Biochemist: The target is an EfeO-type cupredoxin-like domain-containing protein from the Terrabacteria group, possibly just one domain of it.

Target sequence: MEETAENVAFTQTSLTAPAGQGFAIQFANKDSGTQHNIEIKKPDGSDAFKGEIFAGPGERTYSVPPLAAGTYPFVCTVHPTSMMGTLTVK

Starting minibinder: SALYRFIRYLADLARDRSPKEARMLIRILMTKEILRDFKAAVKENGGPEAVRKHSRVLDRLERTGKLSEKDLDELLAIAVESDEAAKRAAQ

A model of the two together, with the target as the first chain:
């Protein structure tokens, strides 16, 4: 699946993944000189996954471990009030 | 602006998710520091009148940082109201 950071925003705020299967996120950071990542939180507030933070422009492939079915908020660790979305695992 | 996207995201949670799920998501995302940004976003979308209408709740939550289940429901309702005001202003 793909996600992009541009203008300090995620271009997709709703992502879907299959339960019980590891998956890759192809993450593109288009913001030159600005640090971004993807951090996925569990329903209890702890981290399910935290991607490497890196400055754009660039790309990273994040390997997310298998997740149980549920709804997981995700943010950029650096910009949690302007960059957020919801990952639905089902 | 980033504040507009924040309000739209929260409003979409309220519209698209069950109340239980929306409360869980907003509780994870809404910290004491972030409540100030939420209040600023409400003001941007609905002006000083929107902030004044909800000032008792917004000011208390910003001061204490404590979010009861009823507070979460109220914040989600405020987000929906604010997003609807922004949509009307854009017409």
């Amino acid at each position: 699946m793909e996600e992009t950071a541009e203008n300090v925003a995620f271009t997709q705020t709703s992502l879907t993944a299959p339960a019980g299967q590891g998956f890759a996120i192809q993450f593109a950071n288009k913001d030159s000189g600005t640090q971004h990542n993807i951090e996925i939180k569990k329903p209890d507030g702890s981290d399910a996954f935290k991607g490497e933070i890196f400055a754009g422009p660039g790309e990273r492939t994040y390997s997310v471990p298998p997740l149980a079915a549920g709804t997981y908020p995700f943010v950029c660790t650096v910009h949690p009030t302007s960059m957020m979305g919801t990952l639905t695992v089902k | 602006s980033a504040l507009y996207r924040f309000i739209r995201y929260l409003a979409d949670l309220a519209r698209d998710r069950s109340p239980k799920e929306a409360r869980m998501l907003i509780r994870i995302l809404m910290t004491k520091e972030i409540l100030r940004d939420f209040k600023a976003a409400v003001k941007e979308n609905g002006g000083p009148e929107a902030v004044r209408k909800h000032s008792r709740v917004l000011d208390r939550l910003e001061r204490t940082g404590k979010l009861s289940e009823k507070d979460l429901d109220e914040l989600l309702a405020i987000a929906v109201e604010s997003d609807e005001a922004a949509k009307r202003a854009a017409q």

Structural biologist: All structures and effects here come from comparing computed models, and none is measured.

Biochemist: The first variant mutates the binder with Arg5→Ile, Met24→Glu and Leu76→Phe. What do the original residues touch?

Structural biologist: Arg5 hydrogen-bonds to the backbone of target Val8, Met24 rests against target Pro43 and Thr71, and Leu76 has no consistent contact. Predicted affinity decreases sharply, and no reliable complex emerges. Isoleucine cannot make arginine's side-chain hydrogen bond, and glutamate brings charge to a packing site, so either could contribute.

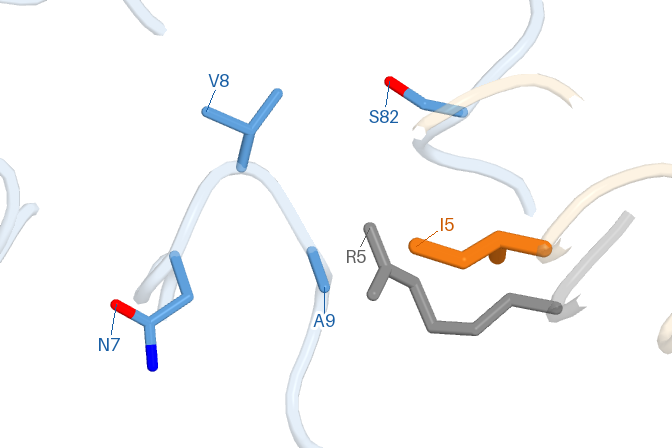
Arg5→Ile near target Val8, Ala9 and Ser82, with the old side chain gray, the new one orange and target residues blue. Only one of the repeated predictions is pictured each time, with dashes for its possible hydrogen bonds; a bond that most other predictions lack is treated as absent in the text.

Biochemist: What about Arg17→Lys, Glu21→Tyr and Leu25→Pro?

Structural biologist: Arg17, in a loop, grazes target Thr71, Thr86 and Thr88. Glu21 hydrogen-bonds to that Thr71, and Leu25 covers it and target Pro73. This is expected to be a much weaker binder, with no dependable placement. Proline may disrupt the second helix, which carries much of the interface.

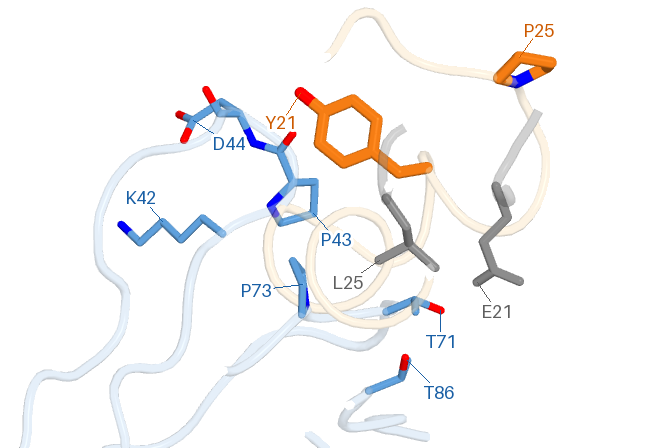
Leu25→Pro and Glu21→Tyr, overlaid on the parent's pose, near target Pro43, Thr71 and Pro73.

Biochemist: And Met24→Arg, Ile26→Ala and Ser68→Thr?

Structural biologist: Only Met24 has steady contacts, with target Pro43 and Thr71. The combination is predicted to strengthen binding and becomes the parent sequence. Yet Arg24 only brushes Pro43, and the other two still make no steady contact. Binder Ala2 also leaves target Ser82, and binder Tyr9 loses its bond to the target's Gly85 backbone. The contacts don't explain the gain.

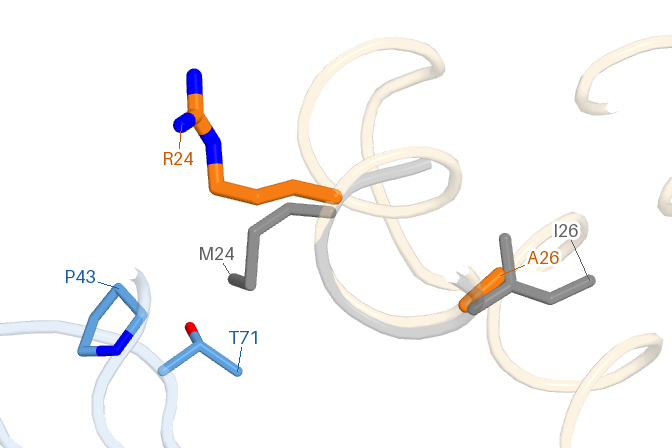
Met24→Arg and Ile26→Ala, shown with target Pro43 and Thr71.

Biochemist: Suppose Arg17→Lys comes with the reversions Ala26→Ile and Thr68→Ser?

Structural biologist: Arg17 now hydrogen-bonds to target Thr88, while neither reverted position touches the target steadily. Predicted affinity decreases greatly, leaving the binding mode uncertain. The shorter lysine may miss Thr88, or the reversions may undo something useful within the binder.

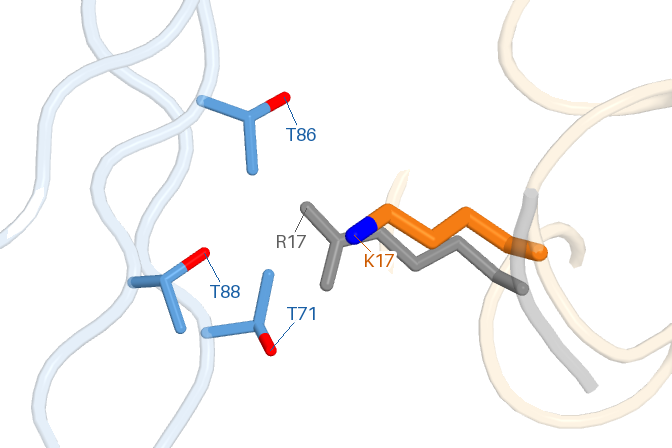
Arg17→Lys beside target Thr71, Thr86 and Thr88.

Biochemist: How do Leu25→Asn, Leu29→Val and Ile34→Tyr fare?

Structural biologist: On the target, Leu25 contacts Thr71 and Pro73, Leu29 contacts Pro73, Val75 and Met84, and Ile34 contacts Thr81. The variant is expected to reduce affinity severely, and it finds no convincing fit. Polar asparagine and shorter valine probably cover this largely nonpolar surface poorly.

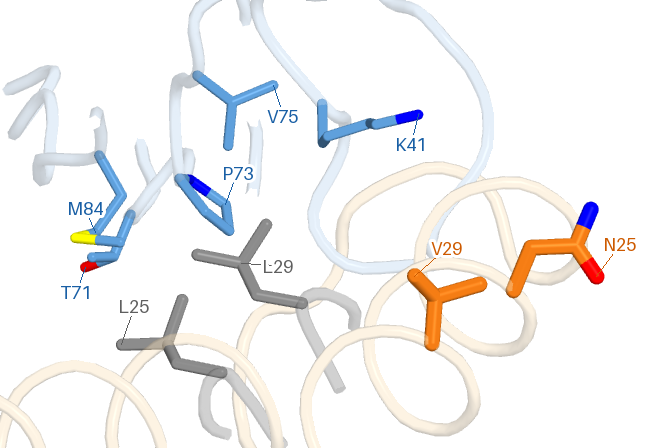
Leu29→Val and Leu25→Asn, overlaid on the parent's pose, near target Thr71, Pro73, Val75 and Met84.

Biochemist: What if Leu29→Val accompanies Leu3→Phe and Arg5→Glu?

Structural biologist: Besides Leu29's patch, that involves Leu3, against target Thr81, and Arg5, which bonds to target Val8 and leans on target Ala9. This is predicted to weaken binding greatly, with no trustworthy complex. Glutamate cannot donate a hydrogen bond to a backbone carbonyl as arginine can, though the changes in nonpolar shape may matter too.

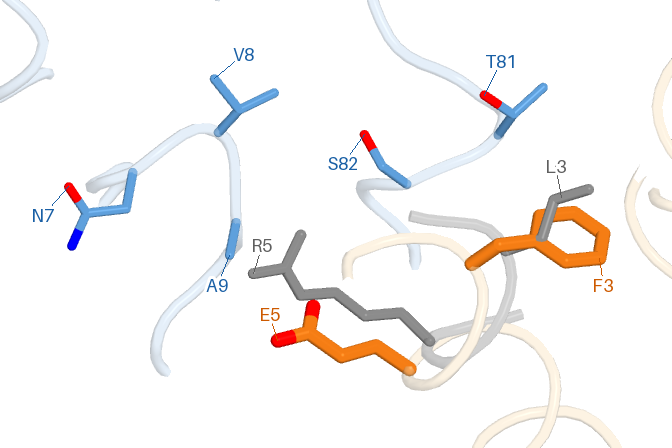
Arg5→Glu and Leu3→Phe, overlaid on the parent's pose, near target Val8, Ala9 and Thr81.

Biochemist: And Leu3→Gln, Arg5→Asp and Leu29→Tyr at those positions?

Structural biologist: They replace the same contacts, around target Thr81, Val8 and Pro73. A far weaker binder is expected, again without a clear orientation. Aspartate is short and acidic, glutamine is polar, and tyrosine may crowd the space leucine fills.

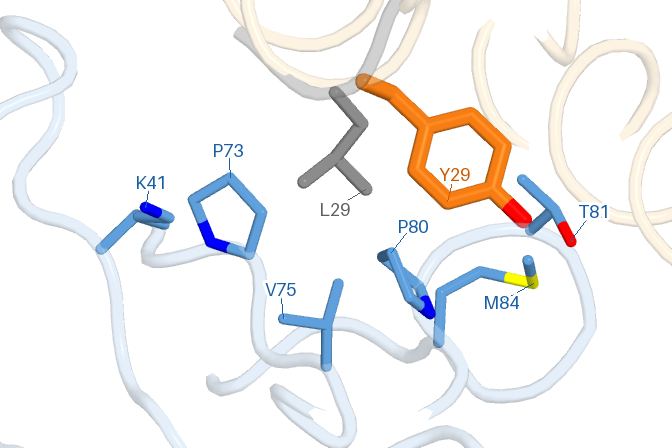
Leu29→Tyr, overlaid on the parent's pose, near target Pro73, Val75 and Met84.

Biochemist: What happens with Leu3→Glu, Arg17→Lys and Leu29→Phe?

Structural biologist: In the parent, these meet the target at Thr81, Thr88 and the Pro73 patch, respectively. Predicted affinity decreases steeply, and the docking is unreliable. Phenylalanine keeps position 29 nonpolar, so shape may matter there, but the accompanying mutations could equally be responsible.

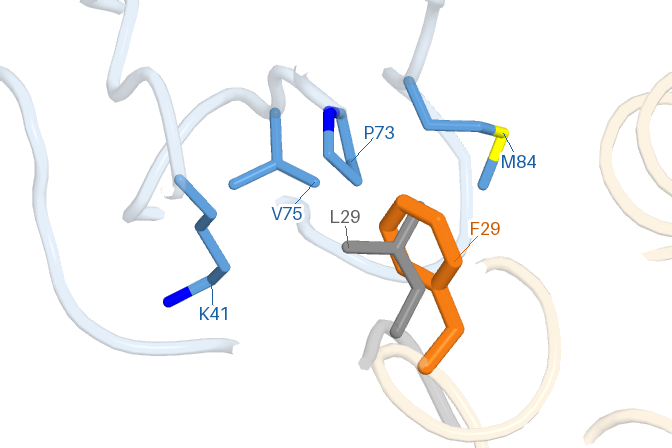
Leu29→Phe among target Lys41, Pro73, Val75 and Met84.

Biochemist: Next come Tyr9→Asn, Leu25→Phe and Ile28→Thr.

Structural biologist: Tyr9 lies on target Met84 and Gly85 and hydrogen-bonds to target Thr86. Leu25 covers target Thr71 and Pro73, while Ile28 nestles among target Lys41, Pro43, Gly45 and Pro73. The set is expected to reduce affinity greatly, with no credible arrangement. Asparagine and threonine both give up nonpolar surface, which a bulkier residue 25 apparently cannot replace.

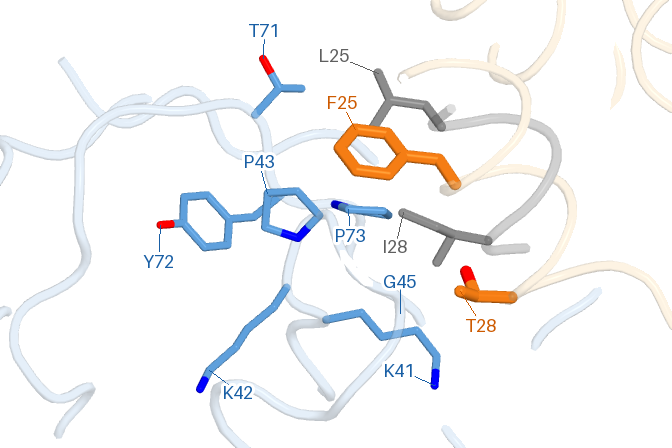
Ile28→Thr and Leu25→Phe near target Lys41, Pro43, Thr71 and Pro73.

Biochemist: How about Arg17→Phe, Glu33→Lys and Ala77→Lys?

Structural biologist: Arg17 has its bond to target Thr88, and the others lack steady contacts. This is expected to enhance affinity greatly, and it becomes the parent sequence. Phe17 settles against target Thr71, neither lysine contacts the target consistently, and binder Tyr9 loses its bond to target Thr86. An aromatic ring can pack against threonine's methyl group, which may explain the gain, although the added positive charge could contribute.

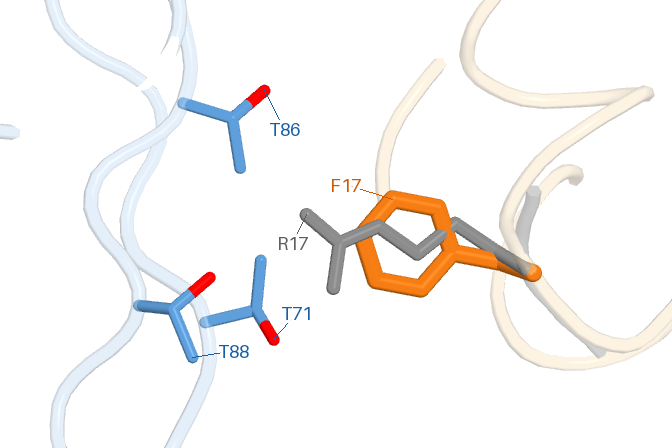
Arg17→Phe beside target Thr71, Thr86 and Thr88.

Biochemist: From that parent, what do Arg5→Leu, Phe6→Tyr and Ile28→Leu do?

Structural biologist: Arg5 bonds to target Val8 and touches target Ala9 and Ser82. Phe6 sits on target Thr81 and Met84, and Ile28 lies between target Pro43 and Pro73. Predicted affinity decreases heavily, with no well-defined complex. Two mutations look conservative, but a partly buried hydroxyl or different branching could spoil a close fit, and arginine's polar tip is gone too.

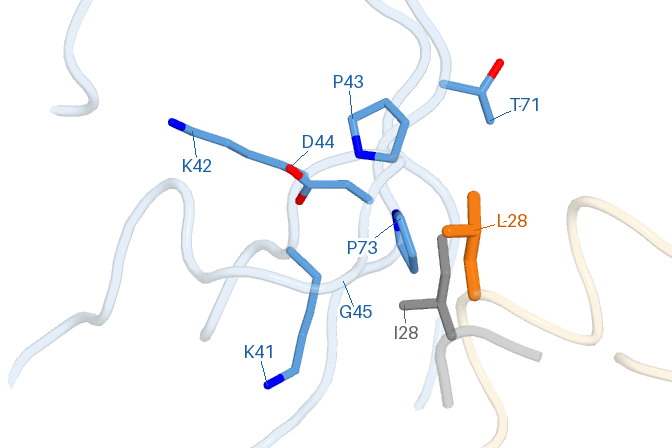
Ile28→Leu among target Lys41, Pro43, Gly45 and Pro73.

Biochemist: And Tyr9→Val, Leu29→Met and Ile34→His?

Structural biologist: On the target side, Tyr9 covers Met84 and Gly85, Leu29 meets Pro73, Val75 and Met84, and Ile34 touches Thr81. The variant is expected to be a much weaker binder, and its position is unresolved. Valine lacks tyrosine's reach and histidine is more polar than isoleucine, so packing around target Met84 and Thr81 plausibly suffers.

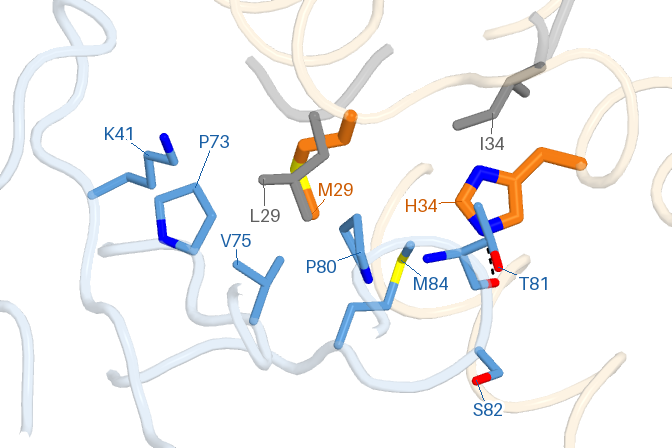
Leu29→Met and Ile34→His near target Pro73, Val75, Thr81 and Met84.

Biochemist: What of Phe6→Leu, Phe17→Arg and Leu25→Met?

Structural biologist: Phe6 contacts target Thr81 and Met84, Phe17 target Thr71, and Leu25 target Thr71 and Pro73. Together they are predicted to weaken binding substantially. Leu6 and Met25 keep those partners, but Arg17 holds nothing steadily and the binder shifts. Its Arg5 leaves target Ala9, and its Leu29 leaves target Val75 and Met84. That fits a useful role for Phe17 without isolating it.

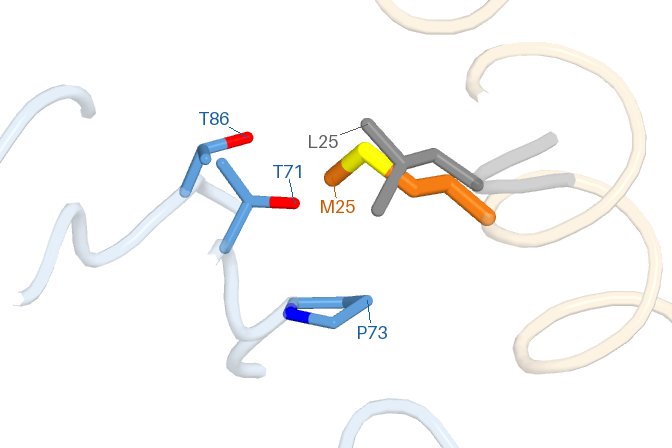
Leu25→Met beside target Thr71, Pro73 and Thr86.

Biochemist: Suppose Phe6→Leu comes with Arg5→Asn and Ile34→Asn?

Structural biologist: Arg5 spans target Val8, Ala9 and Ser82, Phe6 meets target Thr81 and Met84, and Ile34 shares that Thr81. Predicted affinity decreases markedly. Leu6 keeps its partners, Asn5 bonds to the target's Ser82 backbone, and Asn34 and binder Asp37 bond to Thr81. Binder Tyr9 and Phe17 also engage target Thr86. The new hydrogen bonds may not repay the packing lost at positions 5 and 34, since polar groups must shed water to form them.

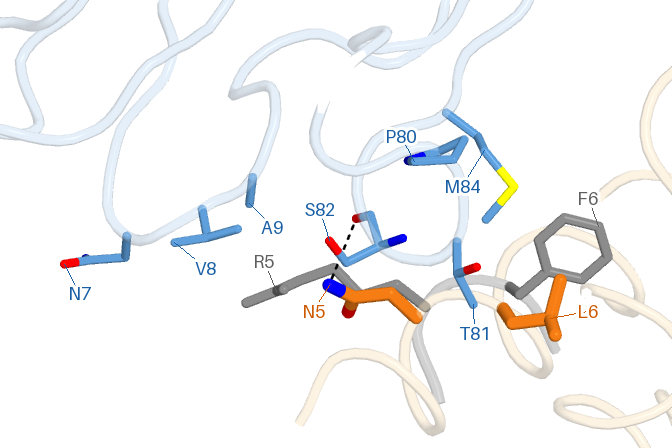
Arg5→Asn and Phe6→Leu near target Val8, Thr81, Ser82 and Met84.

Biochemist: What about Arg5→Ile, Arg24→Lys and Ile34→Thr?

Structural biologist: Arg5 and Ile34 have the contacts just described, and Arg24 skims target Pro43. This is expected to reduce affinity sharply, with no reliable docking. All three replacements are smaller, so lost reach and packing are plausible causes.

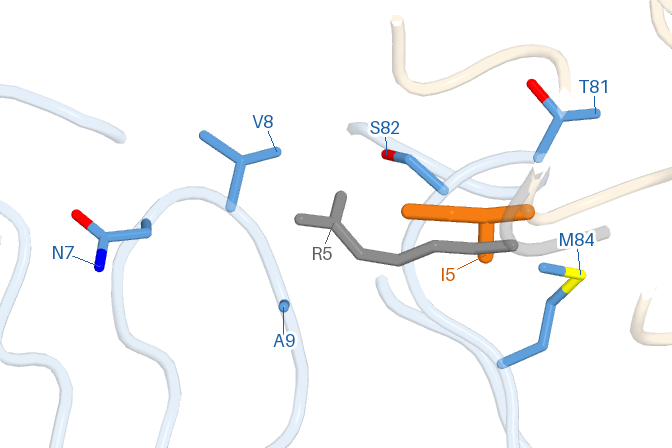
Arg5→Ile near target Val8, Ala9 and Ser82.

Biochemist: And Phe6→Leu with Asn45→Tyr and Asp83→Leu?

Structural biologist: Only Phe6 has steady partners, target Thr81 and Met84. The variant is expected to be a stronger binder and becomes the parent sequence. Leu6 keeps both partners, while Tyr45 and Leu83 have none. Binder Tyr9 regains its bonds to target Gly85 and Thr86, and binder Phe17 reaches Thr86, though Arg5 loses its bond to target Val8 and Leu29 slips off target Val75. The binder may seat slightly differently, but Leu6 also appears in two unfavorable variants and cannot take the credit alone.

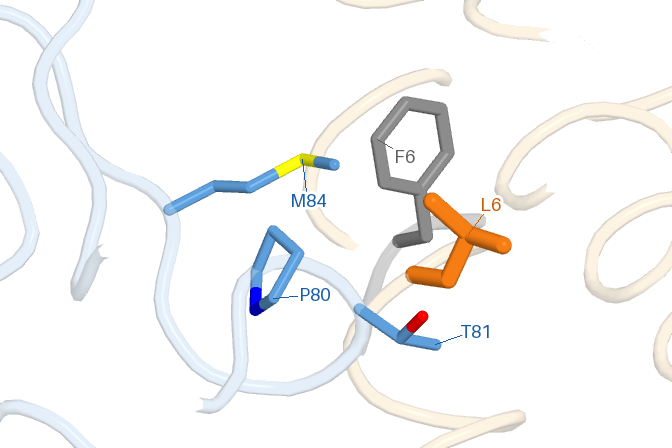
Phe6→Leu beside target Pro80, Thr81 and Met84.

Biochemist: Which design comes out best overall?

Structural biologist: That one, with a confidently modelled interface and much higher predicted affinity than the start. It carries Phe6→Leu, Arg17→Phe, Met24→Arg, Ile26→Ala, Glu33→Lys, Asn45→Tyr, Ser68→Thr, Ala77→Lys and Asp83→Leu.

Final sequence: SALYRLIRYLADLARDFSPKEARRLARILMTKKILRDFKAAVKEYGGPEAVRKHSRVLDRLERTGKLTEKDLDELLKIAVESLEAAKRAAQ

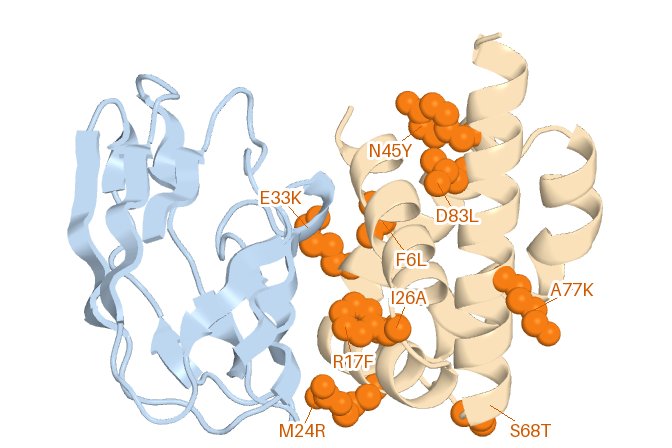
The final complex, with the target pale blue, the binder pale orange and side chains that differ from the start as orange spheres.

Biochemist: So what does this target want from a binder?

Structural biologist: The predictions favor closely fitted nonpolar side chains at the center: binder Leu25, Ile28 and Leu29 around target Pro73, and binder Leu6 and Ile34 against target Thr81 and Met84. Phenylalanine also serves at position 6. They favor aromatic rings alongside, with binder Tyr9 over target Met84 and Gly85, bonding to Gly85 and Thr86, and binder Phe17 against target Thr71 and Thr86.

Polar residues line the edge. In the final model, binder Glu21 and Arg24 hydrogen-bond to target Thr71, and binder Lys33 and Asp37 to target Thr81. Binder Arg5 lies along target Ala9 and Ser82, and its length may matter more than its bond to target Val8, which the best design lacks.

Because mutations always come in groups, these preferences are inferences. The predictions argue against replacing binder Arg5, shrinking Tyr9, putting proline in the second helix, or reshaping residues 25, 28, 29 and 34, especially by trading their nonpolar packing for polar groups.